# Fitting a nanobody to the helices and loops of calpastatin

This site on calpastatin poses a mixed chemical problem. Its helices offer alanine, leucine and aromatic side chains beside charged ones, while its loops present serine, histidine and exposed backbone. A binder has to cover the nonpolar surface without leaving polar groups buried and unpaired. Every structure and outcome described here was computed, and none comes from a binding measurement.

Target sequence: MTDSTDPHDLNRFVAAQRDAYDQALAELRAGRKRSHWMWYIFPQIEGLGFSALSRRYAITDRAEAEAYLRHPLLGTRLRECAEAVLAIDGRSAREILGAPDDRKLRSCATLFAGVSAPGSVFHRLLDRYFDGQPDPRTACRLGQGPGEASSGG

Starting nanobody (VHH): QVQLVESGGGSVQAGGSLRLSCAASGVTVSDSGMGWFRQAPGKQREFVAAIPPGRGEPYYADSVKGRFTITRDNAKNTMYLQMDSLKPEDTAVYYCNADTLNEGGDSGEYWGQGTQVTVSS

In silico complex, binder last:
């Protein structure tokens, strides 16, 4: 439900994580994703996935990403999961997450690095797993804002 | 190999009901994000309903809330869409959608071929 106290409906993430968060974090700490939670643990910007869940848990724009990080539960959890991934030794993002969830991690890290100070955990994810290379589709969409009709490429 | 097969479409009068099925193979419905989309002639495909994996709550497009119910039967590996109080504007091809992990640990988005629903006034 969207209202003036939650204009982005961030509660959709709180609800989705209620029963899934502990398992997701445990899998990350064990070094390998084994159940399907990517959409609401490492969200992506809108326009990258087209399944029902990809669209439900897409982040619309910079303002929503900023609100997500400021959220006392969701921001804390996203940073905690990012740190858990950084703590894994000797595995690539592909070995941890599989494909294309490895690329979804890059997209998520690009999005939240874009609304964080340099040196954030999201910048460190890009450095550690993606040679410092942001996801160009996410970077483009952050510059475009929600709903504009520039090329979908 | 992932396959989603929709069935249960047909023609009904306004106010009637239909139940759509999406039988899945190569994926486990309870471990997947499952959903329904629809596409009327000349329009873009639009979201109808979805159910997250596990114990997550279903959610619906505003246009169908209170009339449509998405469920799944894990024993039959099948998702359903119960459509009640149907209106002519519900006329469309309905598509099943899955977002899931494959046997190799990779994820994917999968679509069925669609089933026609026609609601006459």
């Amino acid at each position: 439900m969207t209202d003036s106290t939650d204009p982005h409906d961030l509660n959709r993430f709180v609800a989705a994580q209620r029963d899934a968060y502990d398992q997701a974090l445990a899998e990350l700490r064990a070094g390998r994703k084994r159940s399907h939670w990517m959409w609401y643990i490492f969200p992506q910007i809108e326009g990258l996935g087209f399944s029902a869940l990809s669209r439900r848990y897409a982040i619309t724009d910079r303002a929503e990403a900023e609100a997500y990080l400021r959220h006392p539960l969701l921001g804390t959890r996203l940073r905690e999961c990012a740190e858990a991934v950084l703590a894994i030794d000797g595995r690539s993002a592909r070995e941890i997450l599989g494909a294309p969830d490895d690329r979804k991690l890059r997209s998520c890290a690009t999005l939240f690095a874009g609304v964080s100070a340099p040196g954030s955990v999201f910048h460190r994810l890009l450095d550690r797993y993606f040679d410092g290379q942001p996801d160009p589709r996410t970077a483009c969409r952050l510059g475009q804002g929600p709903g504009e009709a520039s090329s979908g490429g | 190999q992932v396959q989603l097969v929709e069935s249960g479409g047909g023609s009904v009068q306004a106010g009637g009901s239909l139940r759509l099925s999406c039988a899945a193979s190569g994926v486990t419905v309870s471990d997947s994000g499952m959903g329904w989309f629809r596409q009327a002639p000349g329009k873009q495909r639009e979201f109808v309903a979805a159910i997250p994996p596990g114990r997550g709550e279903p959610y619906y497009a505003d246009s169908v809330k209170g009339r449509f119910t998405i469920t799944r039967d894990n024993a039959k590996n099948t998702m359903y869409l119960q459509m009640d109080s149907l209106k002519p504007e519900d006329t469309a091809v309905y598509y099943c959608n899955a977002d899931t992990l494959n046997e190799g640990g990779d994820s994917g988005e999968y679509w069925g071929q669609g089933t026609q629903v026609t609601v006459s006034s």

Numbering runs sequentially along each chain and follows no antibody scheme. In the starting model, the nanobody's framework residues Phe37 and Phe47 rested on target Ala52. CDR2 lay against target Trp39, Ala52, Leu53 and Arg56, and CDR3 reached the target's loops at His36, Ser51 and Ala99. Each round placed mutations in the nanobody and compared the variant with the current lead, initially the starting design.

## Round 1: D99E+S107D

D99E+S107D gave a much poorer predicted binder, with no reliable placement on the target. In CDR3, Asp99 had hydrogen-bonded to target His36, Trp39 and Ser51, and Ser107 to target Asp101 and the backbone of target Ala99. Glutamate's extra carbon may have overshot the first set of partners, while aspartate at 107 would put one negative charge near another. Either could explain the loss.

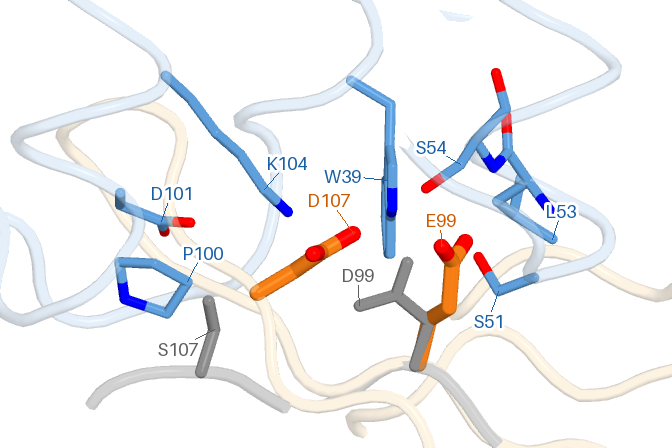
D99E+S107D laid onto the earlier design's pose near target Trp39, Ser51 and Asp101, with old side chains gray, new ones orange and target residues blue. Dashes in these pictures mark polar contacts in a single prediction; the text goes by what most predictions agree on, which may be fewer bonds.

## Round 2: N97R+D106I+S107D

With N97R+D106I+S107D, the nanobody was a far poorer predicted binder, and its position became uncertain. Asn97 had touched target Ser51 and bonded to the backbone of target Ala52, while Asp106 had bonded to the backbone of target Ala99. All the mutations altered polar contacts in CDR3. Charge repulsion at 107 was again plausible, as was crowding by arginine, but neither was tested alone.

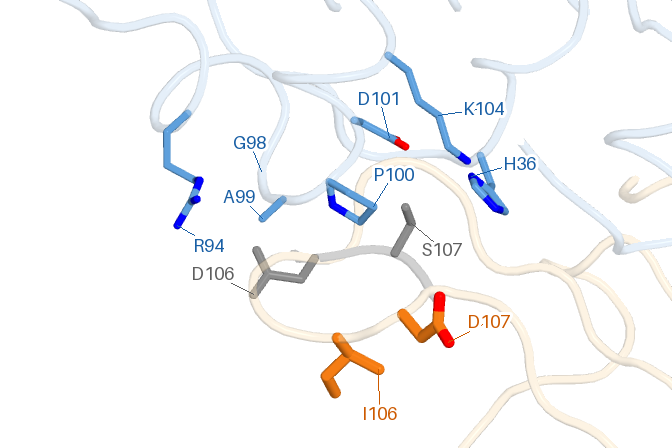
S107D and D106I laid onto the earlier design's pose near target Ala99, Pro100 and Asp101.

## Round 3: D31N+Y59F

D31N+Y59F produced a better predicted binder, which became the current lead. Residue 31 in CDR1 only grazed target His36, whether as aspartate or asparagine. In CDR2, Tyr59 had bonded to the backbone of target Ala52 and leaned on target Arg56. Phe59 gave up that bond, kept Arg56 and reached target Leu53.

Losing the hydroxyl may have let the ring settle against nonpolar surface, although removing the charge at 31 could also have helped.

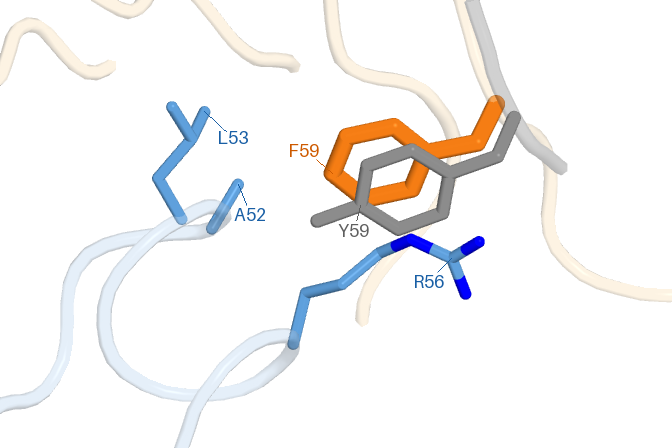
Y59F beside target Ala52, Leu53 and Arg56.

## Round 4: P52I+R55S+E109L

The P52I+R55S+E109L variant was a better predicted binder and took over as the current lead. In CDR2, Pro52 had touched only target Leu53, whereas Ile52 also reached target Ala16 and Tyr57. Ser55 sat against target Asp19, which the longer arginine had hardly met. In CDR3, Leu109 kept contact with target Ser51 but gave up glutamate's hydrogen bonds to target Phe50, Ser51 and Ser54.

Elsewhere, the nanobody's Phe59 gained target Ala52, its Phe37 lost target Arg55, and its Asn97 lost target Ser51 and Ala52. Broader nonpolar packing may have outweighed the lost bonds, which are often worth little when water competes for them.

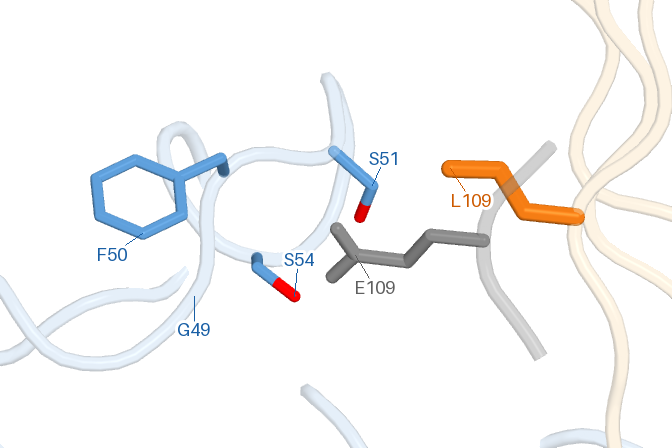
E109L beside target Phe50, Ser51 and Ser54.

## Round 5: S30R+F59Y+S107T

S30R+F59Y+S107T made a much poorer predicted binder. Position 30 in CDR1 had no lasting target contact with either side chain. Thr107 kept the backbone bond to target Ala99 and added packing on target His36.

Tyr59, however, held only target Arg56, losing Ala52 and Leu53. Nearby, the nanobody's Ile52 left target Ala16 and its Ser55 left target Asp19. This suggested that the restored hydroxyl disturbed the fit of CDR2, though the other mutations could not be excluded.

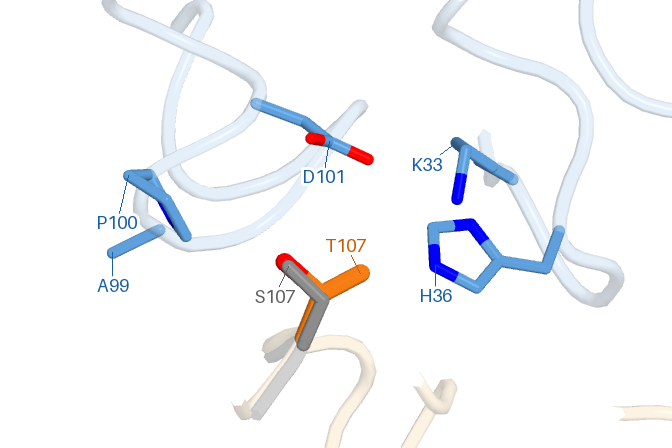
S107T near target His36, Ala99 and Asp101.

## Round 6: S32A+I52L

S32A+I52L yielded a poorer predicted binder. Residue 32 in CDR1 stayed clear of the target, and Leu52 met target Ala16, Leu53 and Tyr57 just as isoleucine had. The contacts did not explain the decline. Isoleucine branches closer to the backbone, which could affect fit, or the serine may have supported its own loop.

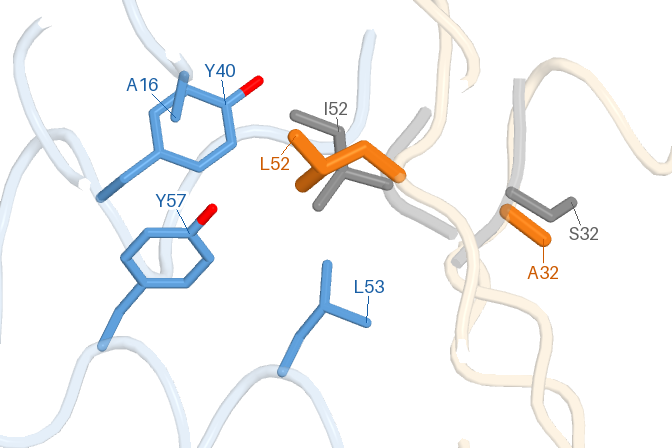
I52L and S32A, shown with target Ala16, Tyr40, Leu53 and Tyr57.

## Round 7: S55R+F59Y+L101Y

Combining S55R+F59Y+L101Y gave a far poorer predicted binder that could not be placed with confidence. The first two mutations reversed earlier changes, putting at risk the contacts of Ser55 with target Asp19 and of Phe59 with the helix around target Leu53. The third enlarged Leu101 in CDR3, which had rested on target Ser35 and His36. Arginine might seem a natural partner for Asp19, but it had made little contact there before.

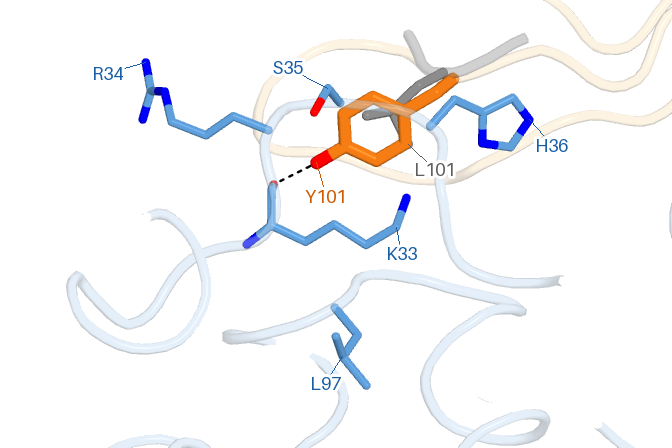
L101Y beside the target loop from Lys33 to His36.

## Round 8: F59Y+D99E+T100D

F59Y+D99E+T100D also gave a much poorer predicted binder, and no dependable pose emerged. In the current lead, Asp99 bonded to target His36 and Ser51 and lay against target Trp39, while Thr100 only brushed His36. Lengthening the aspartate and adding a charge next door may have upset this polar cluster. The accompanying tyrosine at 59 prevented a clean attribution.

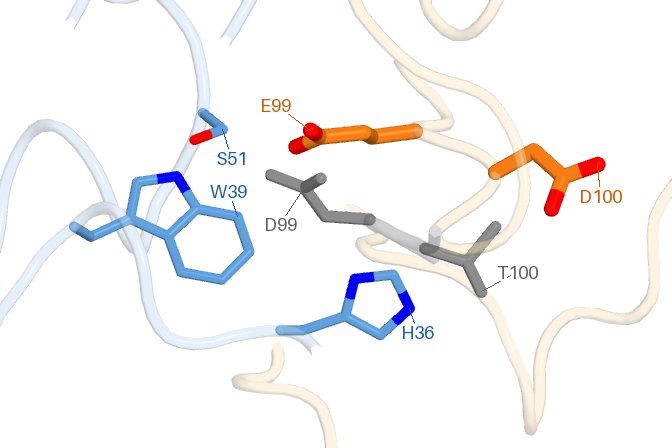
D99E and T100D near target His36, Trp39 and Ser51.

## Round 9: N31T+L101Y

The nanobody carrying N31T+L101Y was a poorer predicted binder. Thr31 remained at the fringe of target His36. Tyr101 extended leucine's packing on target Ser35 and His36 to Lys33 and Arg34, and bonded to the backbones of target Lys33 and Leu97.

Meanwhile, the nanobody's Ser55 lost target Asp19 and its Asp106 stopped packing on target Ala99. The larger ring may have gained its local contacts by shifting the rest of the interface, so a residue's new partners are best weighed against losses elsewhere.

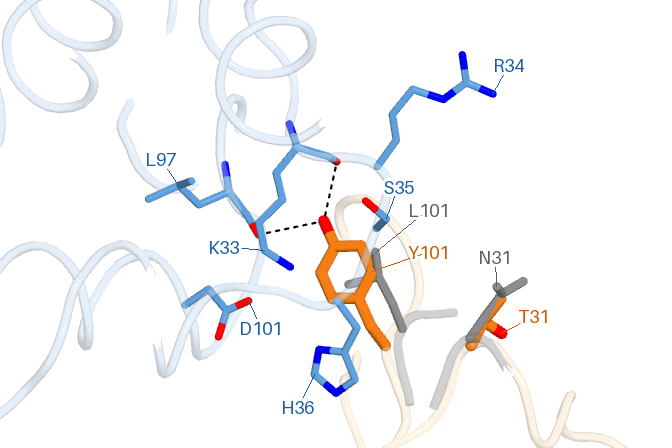
L101Y and N31T, shown with target Lys33, Arg34, Ser35, His36 and Leu97.

## Round 10: D99L+D106W

A far poorer predicted binder resulted from D99L+D106W, with no trustworthy model of the complex. Leucine resembles aspartate in shape, but its side chain could not replace the hydrogen bonds to target His36 and Ser51. Tryptophan at 106 put a bulky ring where a short side chain had met target Ala99. Unpaired polar groups, crowding or both may have been responsible.

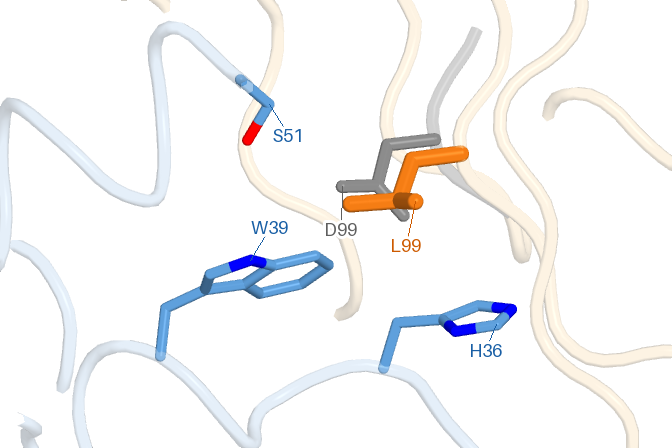
D99L near target His36, Trp39 and Ser51.

## Round 11: S55H+F59Q+L101R

S55H+F59Q+L101R left the nanobody a much poorer predicted binder, without a well-defined position. Histidine added bulk where Ser55 had met target Asp19. Glutamine replaced the ring that had covered target Ala52, Leu53 and Arg56. Arginine at 101 brought positive charge toward a loop already carrying target Lys33 and Arg34. Each was a plausible liability.

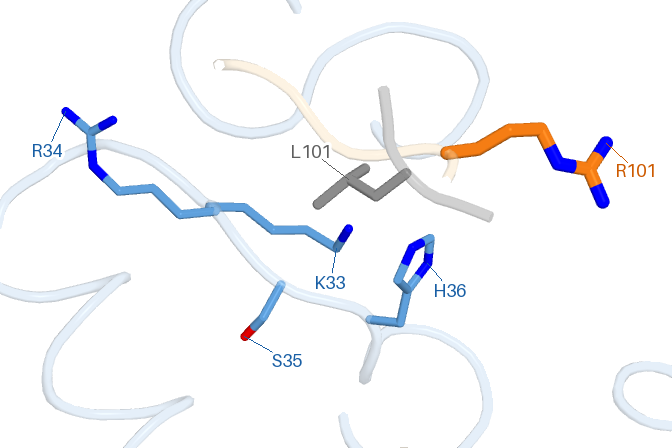
L101R beside target Lys33, Arg34, Ser35 and His36.

## Round 12: G33S+S55T

G33S+S55T, though it added few atoms, gave a far poorer predicted binder. In CDR1, Ser33 pressed on target Trp39 and Leu53, which glycine had only skimmed. Thr55 nearly lost touch with target Asp19.

The nanobody's Pro53 gained target Leu53 and its Asp99 gained packing on target Ser51, but Ile52 lost target Ala16, Leu53 and Tyr57 altogether. A side chain at 33 may have acted as a wedge, or threonine's extra methyl may have displaced CDR2.

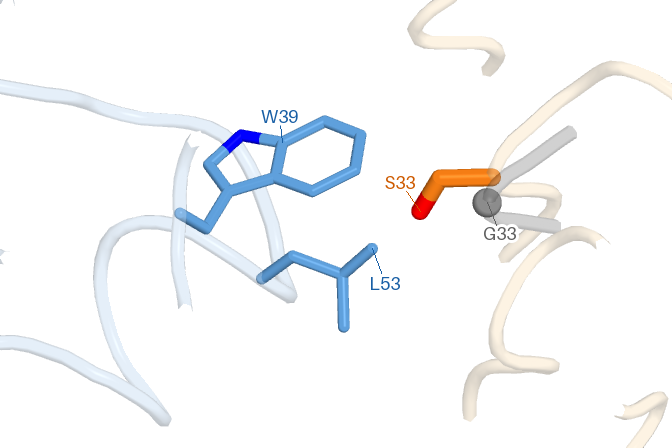
G33S beside target Trp39 and Leu53.

## Round 13: E57L+D106I

E57L+D106I gave a better predicted binder and was kept as the current lead. In CDR2, Leu57 settled onto target Ala15, which glutamate had scarcely reached. In CDR3, Ile106 retained packing on target Ala99 but lost aspartate's hydrogen bond to it. The nanobody's Gly105 formed a backbone bond to that alanine instead, and its Thr100 backbone bonded to target His36.

Both mutations replaced an acid facing an alanine with a nonpolar side chain, which probably made burial less costly. D106I had also appeared in round 2, a reminder that a combination's outcome need not apply to each member.

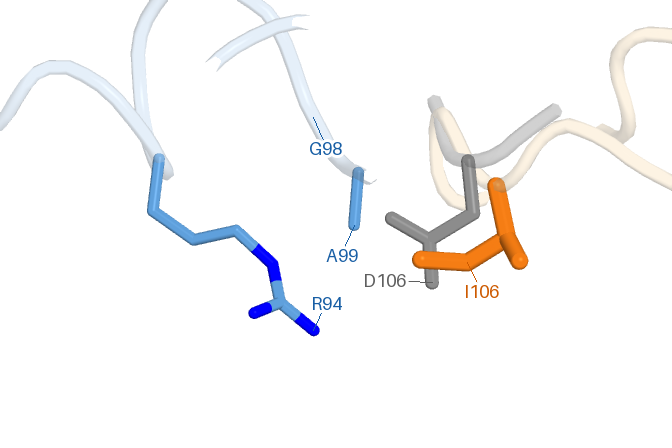
D106I near target Arg94, Gly98 and Ala99.

## Round 14: D99V+L101Y

With D99V+L101Y, the design was a much poorer predicted binder and its pose was unresolved. Valine removed the carboxylate that had engaged target His36 and Ser51, while tyrosine again replaced the leucine on target Ser35 and His36. Tyr101 had allowed a defined complex in round 9, so the loss of Asp99 was the likelier cause.

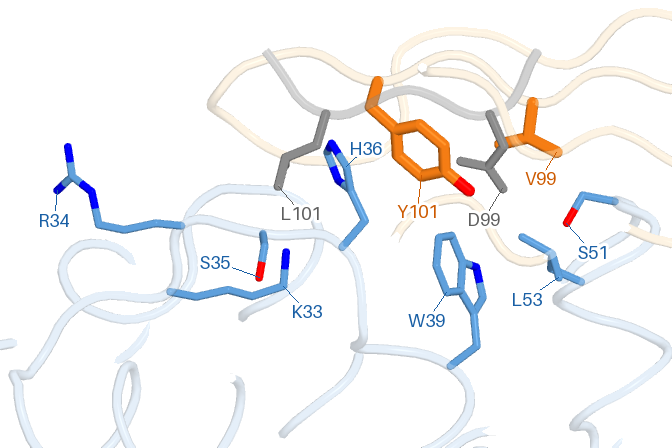
L101Y and D99V, shown with the target loop from Lys33 to His36 and target Trp39 and Ser51.

## Round 15: F59Y+G104Y+L109T

F59Y+G104Y+L109T produced a far poorer predicted binder. Tyr104 in CDR3 stayed as marginal to target Arg32 as glycine had been, and Thr109 still touched target Ser51. Tyr59 again kept only target Arg56, and the nanobody's Ser55 again lost target Asp19.

New packing by the nanobody's Phe37 on target Ser51 and Arg55, and by its Asn97 on Ser51, did not compensate. The resemblance to round 5 pointed toward the hydroxyl at 59, although losing a flexible glycine may have contributed.

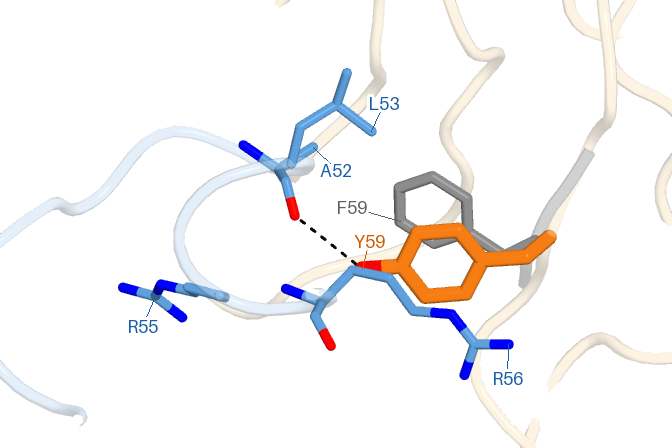
F59Y beside target Ala52, Leu53, Arg55 and Arg56.

## The resulting design

The best design came from round 13 and carried D31N+P52I+R55S+E57L+Y59F+D106I+E109L. It was a far better predicted binder than the start, with a confidently modelled interface.

Final nanobody: QVQLVESGGGSVQAGGSLRLSCAASGVTVSNSGMGWFRQAPGKQREFVAAIIPGSGLPFYADSVKGRFTITRDNAKNTMYLQMDSLKPEDTAVYYCNADTLNEGGISGLYWGQGTQVTVSS

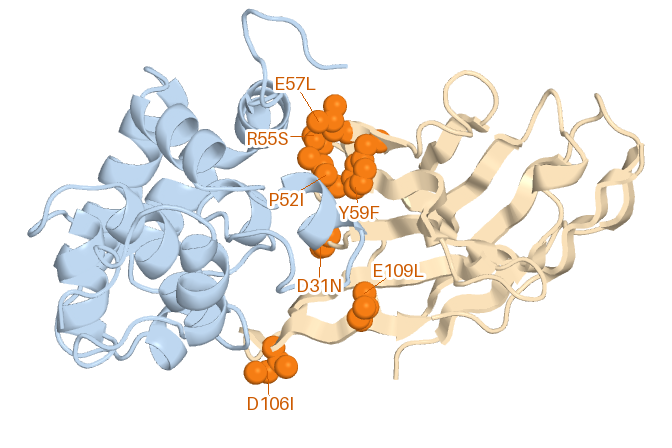
The whole final complex, with the target pale blue, the nanobody pale orange and side chains that differ from the start shown as orange spheres.

## What this target wants from a binder

On the helices, the predictions favored nonpolar side chains: Ile52 against target Ala16, Leu53 and Tyr57, Leu57 against target Ala15, and Phe59 across target Ala52, Leu53 and Arg56. The nanobody's Phe37 and Phe47 also covered target Ala52, and its Pro53 lay on target His36 and Trp39. Small residues were preferred at 33 (glycine) and at 55 (serine, beside target Asp19).

On the loops, the predictions favored keeping the nanobody's Asp99 as a short polar anchor to target His36 and Ser51. Backbone bonds from Thr100 to target His36, and from Gly105 and Ser107 to target Ala99, supported it. Around these, aliphatic side chains suited the site: Leu101 on target Ser35 and His36, Ile106 on target Ala99 and Leu109 on target Ser51.

The predictions argued against replacing Asp99, returning tyrosine to 59, enlarging 33, 55 or 101, and placing an acid at 107 near target Asp101. Because mutations always came in groups, these preferences remain inferences, best supported where the pattern recurred, as at positions 59 and 99.